# Design review: a minibinder against an Archaeoglobus CARDB domain protein

The target was a CARDB domain-containing protein from Archaeoglobus veneficus, and the sequence used may represent a single domain. Its binding site comprised a strand near the C-terminus, flanked by an N-terminal loop region and by a loop leading into a short helix.

Target sequence: MENLQLIAESIRFSNPVPSPGEKVRIEAKISNADEEPCSFVAVFYWAPEIIMSPQQAAMYATPEYEIHRQDVELRGRESISISFEWEAKEGFKCVFFYAK

The 92-residue starting binder: SPGILIIRAYFYDKEGGGRAYTMTVVWPDGDSKPDKVKVESYDDDEDVDEKEAIAIAIRILRRDLEENPDLSEEVRASILAVIAALEELLNQ

Folding the sequences together gives this model.
Amino acid sequence: MENLQLIAESIRFSNPVPSPGEKVRIEAKISNADEEPCSFVAVFYWAPEIIMSPQQAAMYATPEYEIHRQDVELRGRESISISFEWEAKEGFKCVFFYAK
Amino acid sequence: SPGILIIRAYFYDKEGGGRAYTMTVVWPDGDSKPDKVKVESYDDDEDVDEKEAIAIAIRILRRDLEENPDLSEEVRASILAVIAALEELLNQ
Repeated sequence: MENLQLIAESIRFSNPVPSPGEKVRIEAKISNADEEPCSFVAVFYWAPEIIMSPQQAAMYATPEYEIHRQDVELRGRESISISFEWEAKEGFKCVFFYAK
Repeated sequence: SPGILIIRAYFYDKEGGGRAYTMTVVWPDGDSKPDKVKVESYDDDEDVDEKEAIAIAIRILRRDLEENPDLSEEVRASILAVIAALEELLNQ
């Protein structure tokens, strides 16, 4: 297996089964596992179905499903916690994210 | 260096007493299989057997394959790769 520079350690929801319109807090912890610094854009999306593959994720990686976007710069071995609120959409079943 | 897809899915297992589980899949861009798969109970206070959580995730994914016969061959293969990674963890 390849060694990845970025490691997602956790993604947590304040309420994993929100009612539509309920504000939930999402927190993701991302670490740079390498000594070389990196920068990326963390983009979070929601989906109305459970997705487990890049091909399914690509179906929902569009502006209408985008939740949050944040520029990130990490020094070697640095971790960051990204936290934001989201107003849950009807039919929500999962959240996924890209480091672009 | 970027290009990693990370998928976080929540599972709600009604058959297992209504417990919520999360699964994290790390999928390097352009890779044919996931690099890391992890399953956790959502609730900190629960005494959850890790192997039980993994077995539940496998069951849910296999059910998703059965209930979605229209999945493309590529998507089906990707889900099977996740299941294979979970089965590896289960047998450790």

The binder's first strand paired with target Val95 and Phe97 through backbone hydrogen bonds, while its helices met the target around Met52 to Gln56. All structures and binding outcomes here were computed, and experiments might show otherwise. Each design was made from, and compared with, the template, meaning the best binder up to that point. Edits always refer to binder residues.

## The rim and the paired strand

Asp35Glu+Asp64Gly left predicted binding about the same. Glutamate lay against target Leu4 as aspartate had, and glycine gave up only a glancing contact with target Ile50. The starting binder remained the template.

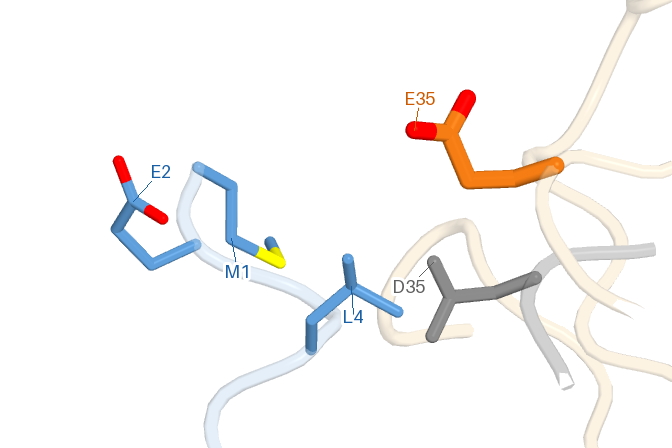
Asp35Glu, with the old side chain in gray, the new one in orange, and target Met1, Glu2 and Leu4 in blue. Only one of the repeated predictions is pictured each time, with dashes for its possible hydrogen bonds; the description keeps to bonds found in a majority of the models.

Ile7Leu was predicted to bind more weakly and was dropped. On the binder's first strand, Ile7 had rested against target Ile51 and Ser53. The variant could not be placed reliably, so the cause was uncertain, though beta-branched isoleucine generally suits a strand better than leucine.

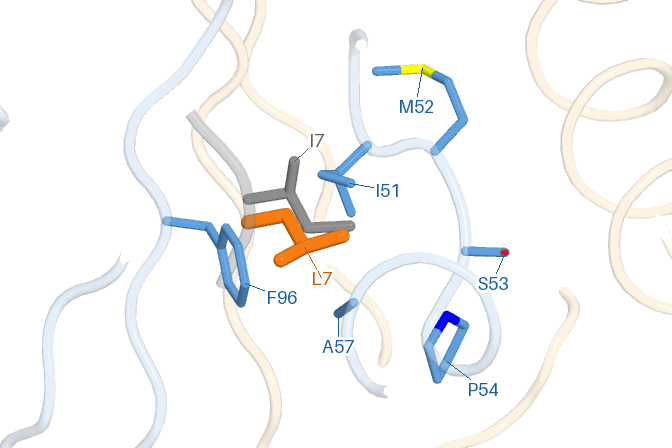
Ile7Leu beside target Ile51, Met52, Ser53 and Phe96.

Val75Tyr made no appreciable difference to predicted binding and was not kept. Val75, in the binder's second helix, had contacted target Gln55 and Gln56. The new complex was too uncertain to show what the larger ring did there.

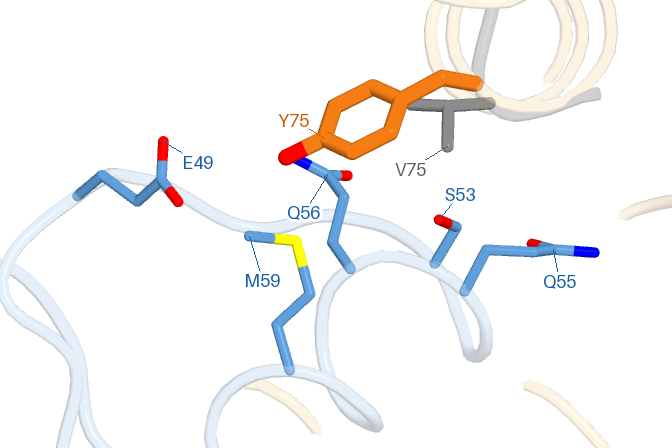
Val75Tyr near target Gln55, Gln56 and Met59.

With Ser1His, predicted binding was essentially unchanged. Neither residue held a steady target contact from the binder's N-terminus, and binder Val26 parted from target Leu4 at no evident cost. The template stood.

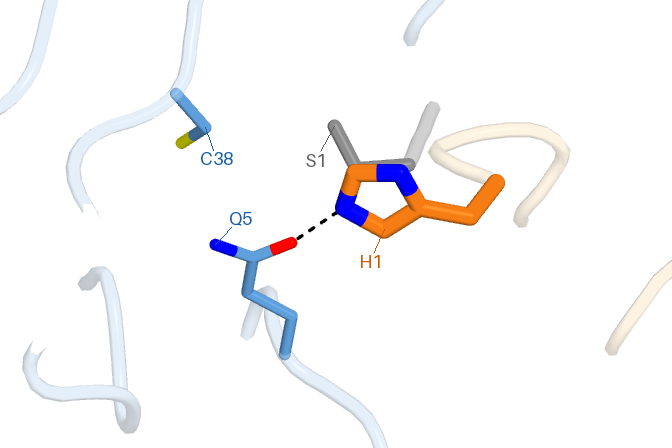
Ser1His with target Gln5 and Cys38.

Leu5Ala+Asp35Ser gave neither a predicted gain nor a loss and was set aside. Binder Leu5 had covered target Pro54, Ala57 and Tyr98, while binder Asp35 had met target Leu4. Trimming such a leucine would ordinarily sacrifice hydrophobic contact, and without a dependable structure the tolerance went unexplained.

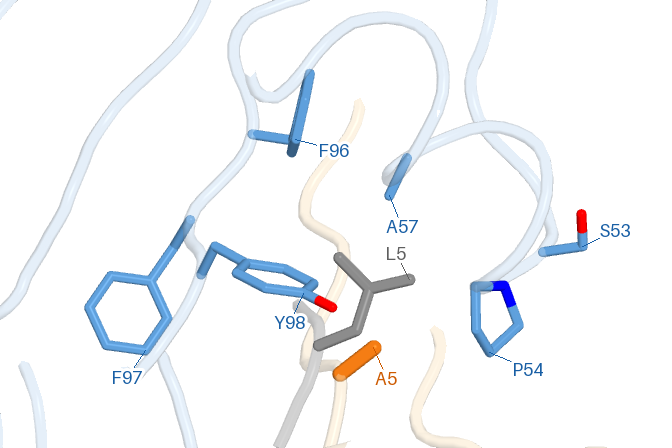
Leu5Ala among target Pro54, Ala57, Phe96 and Tyr98.

## The surfaces around target Met52, Phe97 and Tyr98

Leu5Ala+Met23His was a predicted loss and was discarded. Besides shortening binder Leu5, it put a polar ring where Met23, on the binder's second strand, had lain against target Met52. Since Leu5Ala had been tolerated in another pairing, suspicion fell on Met23His, but that edit was never tested alone and the variant's placement was unreliable.

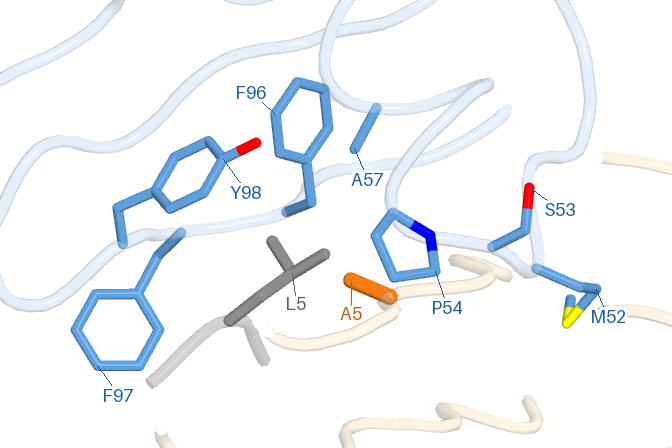
Leu5Ala, with the variant overlaid on the earlier design's pose, near target Met52, Pro54, Ala57 and Tyr98.

Asp29Leu+Ile79Phe was predicted to bind far more tightly and became the template. Binder Asp29, in a loop, had lacked a steady partner, whereas leucine reached target Pro54, Tyr98 and Lys100. In the binder's second helix, Ile79 had only grazed target Met52 and Gln56, and phenylalanine now settled against that methionine.

The binder also shifted. Its Leu5 reached target Phe96, its Trp27 met target Met52, and its Tyr10 formed a backbone hydrogen bond with target Lys93, while its Val26 left target Leu4. Greater hydrophobic burial and longer strand pairing plausibly explained the gain, which could not be assigned to either edit alone.

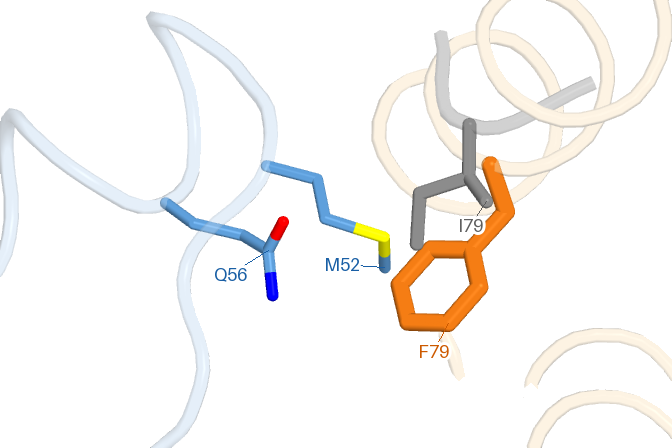
Ile79Phe beside target Met52 and Gln56.

Ile6Tyr+Phe79Leu produced a predicted loss and was not adopted. Tyrosine preserved the contacts with target Ala8 and Phe97, added target Ile7 and hydrogen-bonded to the backbone of target Leu6, but gave up target Ile11. Leucine still touched target Met52, although binder Trp27 no longer did, and binder Glu74 left target Gln55. The new contacts apparently failed to offset the lost packing.

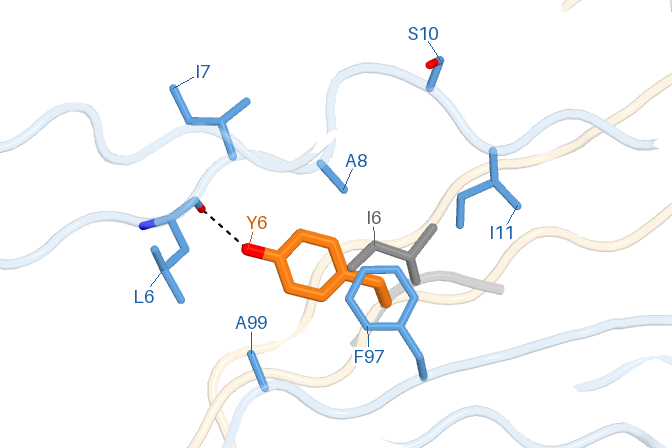
Ile6Tyr among target Leu6, Ile7, Ala8, Ile11 and Phe97.

Ile6Val+Phe79Trp produced a predicted gain, and both edits entered the template. Valine relinquished target Ala8 but kept target Ile11 and Phe97, including the backbone pairing. Tryptophan spanned target Met52 and Gln56 and hydrogen-bonded to the glutamine, while binder Pro28 and Asp35 left target Leu4. An indole offers both a broad nonpolar face and a hydrogen-bond donor, which probably suited this mixed surface, though valine may also have contributed.

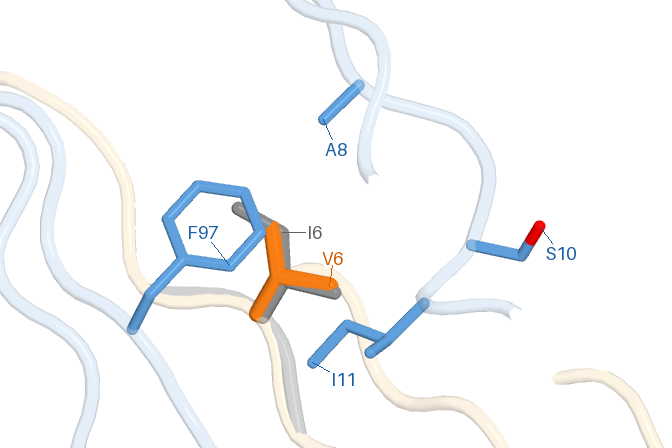
Ile6Val with target Ala8, Ser10, Ile11 and Phe97.

The design carrying Ile4Trp+Trp79His was predicted to bind more weakly, so the template held. Binder position 4 retained its backbone bond to target Ala99 but lost its packing against target Leu6, despite the larger side chain. Histidine reached target Met52 and Gln56 without the hydrogen bond. Either change could have been responsible.

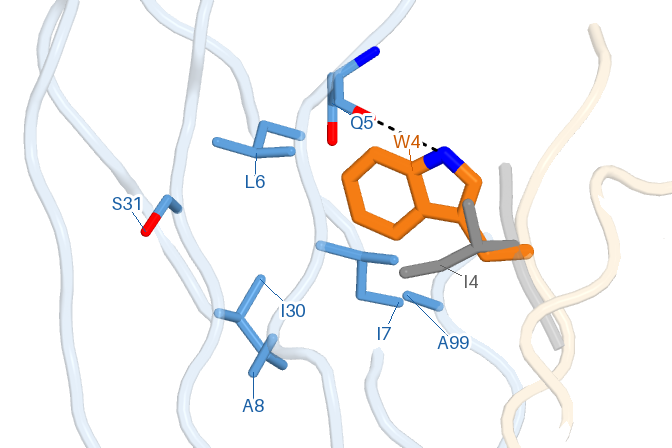
Ile4Trp near target Leu6, Ile7, Ala8 and Ala99.

Leu29Phe alone caused a large predicted loss, and leucine stayed. The ring kept contact with target Tyr98 but not Lys100, and binder Tyr42 separated from target Val17. Leucine's smaller, more flexible side chain may have fitted better, although these modest contact changes did not fully explain so large an effect.

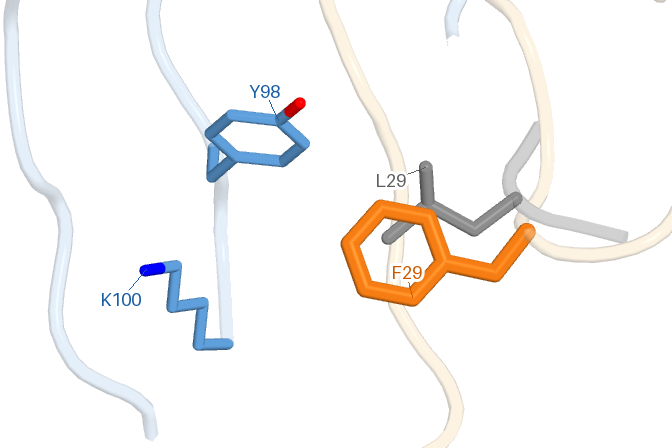
Leu29Phe beside target Tyr98 and Lys100.

For Ile4Val+Arg8Tyr, the prediction was weaker binding, and neither edit was retained. Valine traded target Leu6 for target Leu4. Binder Arg8 had hydrogen-bonded to the backbone of target Ile11 and Pro16 and lain against target Ile11 and Phe13; of these interactions, tyrosine kept only the Ile11 packing.

Both edited positions stayed paired with the target strand, but binder Tyr10 lost its backbone bond to target Lys93. Binder Trp27 and Leu29 also left target Ser53 and Lys100, respectively, suggesting a loosening that spread beyond the edits.

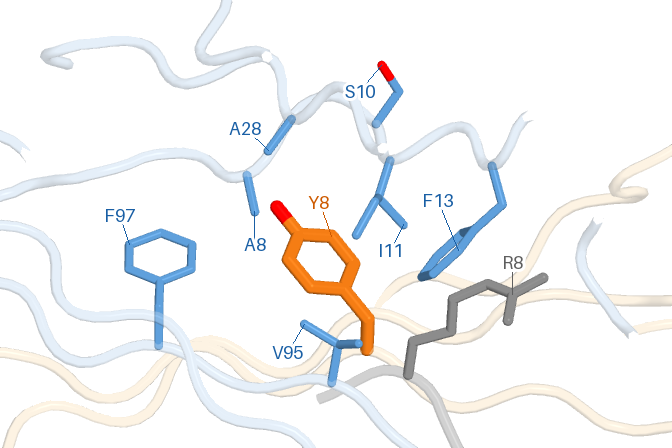
Arg8Tyr among target Ile11, Phe13, Val95 and Phe97.

## The target's short helix and the loop before it

Val25Tyr+Trp79Asp was predicted to bind far more weakly and was rejected. Where valine had only brushed target Met52, tyrosine lay against it and hydrogen-bonded to its backbone. Aspartate also touched that methionine but lost all contact with target Gln56, and binder Tyr42 left target Val17. Replacing a large ring with a charge beside a nonpolar side chain was a likely cost, although the tyrosine could not be cleared.

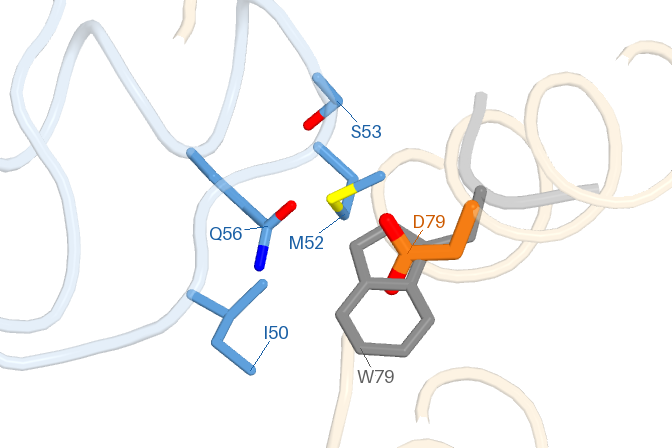
Trp79Asp with target Ile50, Met52, Ser53 and Gln56.

A predicted loss followed Glu74Arg+Ser78Asn, leaving the template unchanged. Arginine still met target Gln55, and asparagine reproduced serine's contact with target Ser53 and hydrogen bond to target Gln55. Binder Pro28 and Asp35 even regained target Leu4, so the contacts did not explain the result.

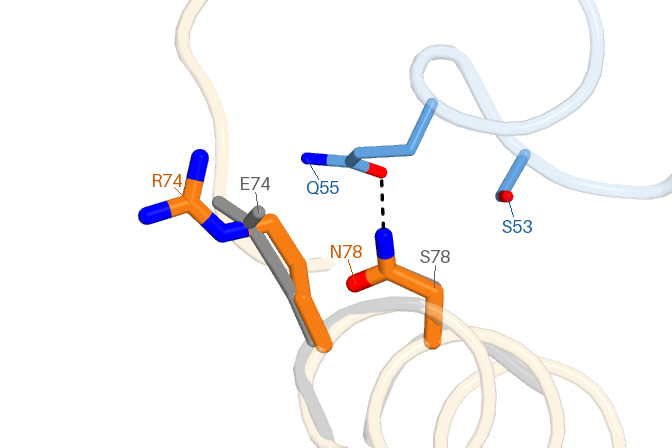
Ser78Asn and Glu74Arg beside target Ser53 and Gln55.

Leu5Val+Trp79Phe was predicted to bind more weakly and went no further. Valine held target Pro54 and Tyr98 but fell short of target Ala57 and Phe96. Phenylalanine kept target Met52 while losing both the packing and the hydrogen bond with target Gln56. Binder Leu29 picked up target Pro54, apparently too little to compensate for the smaller side chains.

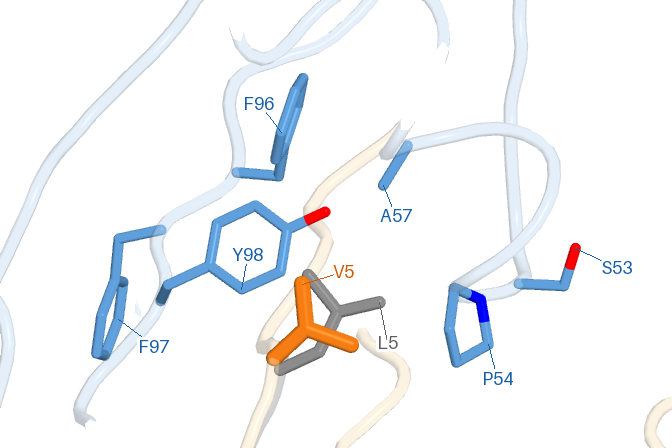
Leu5Val among target Pro54, Ala57, Phe96 and Tyr98.

Leu5Phe+Ala20Glu brought a large predicted loss and was dropped. Phenylalanine kept all of leucine's partners and added target Ser53, while glutamate, like alanine, only skimmed target Val17. Binder Ile7 and Leu29 gained target Cys94 and Pro54, respectively, but binder Ser78 lost its hydrogen bond to target Gln55. Crowding by the ring or a poorly placed charge might have been to blame; the contacts alone did not account for the size of the loss.

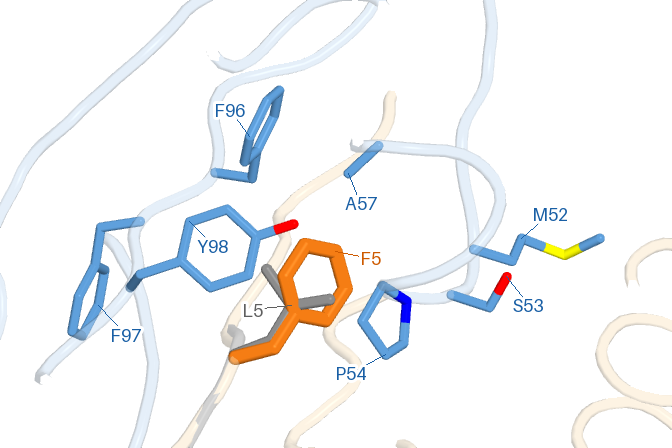
Leu5Phe with target Ser53, Pro54, Ala57, Phe96 and Tyr98.

## The target's N-terminal loop region

Pro28Arg was predicted to bind more tightly and was carried into the template. Proline, on the binder's second strand, had no steady target contact by this stage. Arginine hydrogen-bonded to the backbone of target Leu6, and neighbouring binder Trp27 gained a hydrogen bond to the backbone of target Met52. A long hydrogen-bond donor probably suited the exposed loop backbone, and removing proline may also have let the strand adjust.

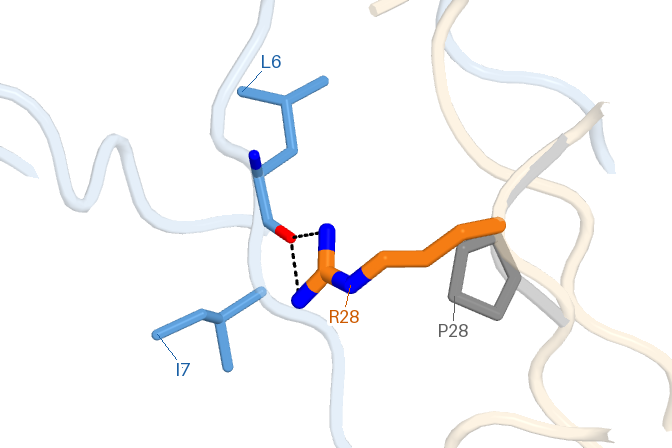
Pro28Arg beside target Leu6 and Ile7.

Arg8Glu+Trp79Phe came out as a predicted loss and was not kept. Glutamate maintained the interactions with target Ile11 and the backbone pairing with target Val95, but no longer reached target Phe13. Phenylalanine again retained target Met52 and forfeited target Gln56. Either could have mattered, as could the charge reversal near target Arg12.

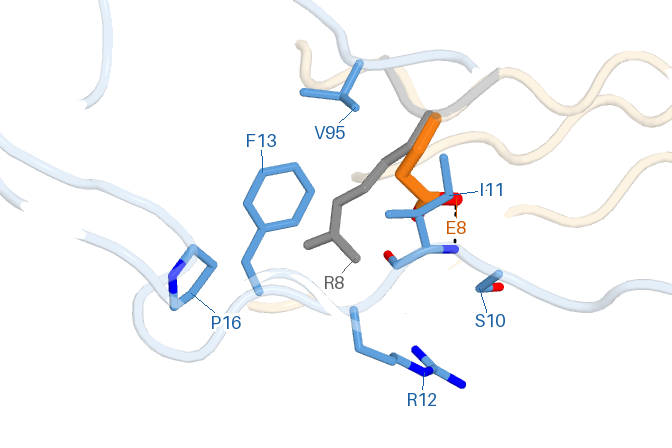
Arg8Glu among target Ile11, Arg12, Phe13 and Val95.

## The interface as a whole

The best design carried Ile6Val+Pro28Arg+Asp29Leu+Ile79Trp. It was predicted to bind far more tightly than the starting binder, and its interface was modelled with confidence.

Final sequence: SPGILVIRAYFYDKEGGGRAYTMTVVWRLGDSKPDKVKVESYDDDEDVDEKEAIAIAIRILRRDLEENPDLSEEVRASWLAVIAALEELLNQ

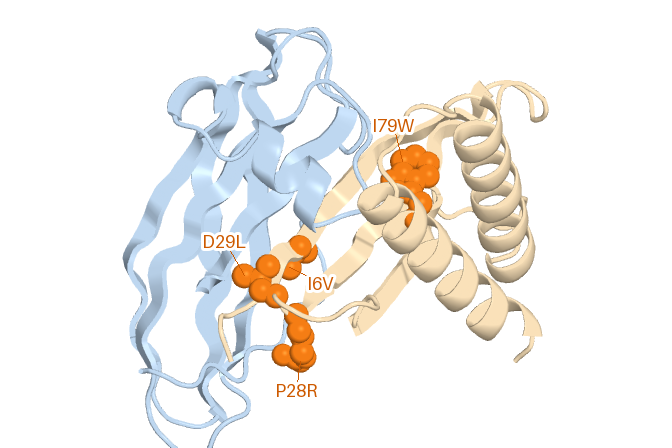
The whole final complex, with the target in pale blue, the binder in pale orange and side chains that differ from the start as orange spheres.

The predictions favored a binder strand paired through positions 4, 6, 8 and 10 with target Ala99, Phe97, Val95 and Lys93. Along it, the best binder used medium-sized aliphatic side chains at Ile4, Leu5, Val6 and Ile7, with Arg8 reaching target Ile11 and Phe13. Designs that introduced aromatic rings at binder positions 4, 5, 6 or 8 all lost ground, though each carried another edit.

Target Met52 was surrounded by nonpolar binder residues, including Met23, Trp27, Leu61 and Trp79, the last also hydrogen-bonding to target Gln56. Every design that replaced Trp79 was predicted to bind more weakly, which was consistent evidence despite always coming from paired edits. Single edits gave the clearest binder preferences: isoleucine over leucine at 7, arginine over proline at 28, and leucine strongly over phenylalanine at 29.

Overall, the predictions favored closely fitted hydrophobic side chains supported by hydrogen bonds to the target's loop backbone. They argued against polar replacements at binder positions 23 and 79, and against adding bulk merely to make more contacts.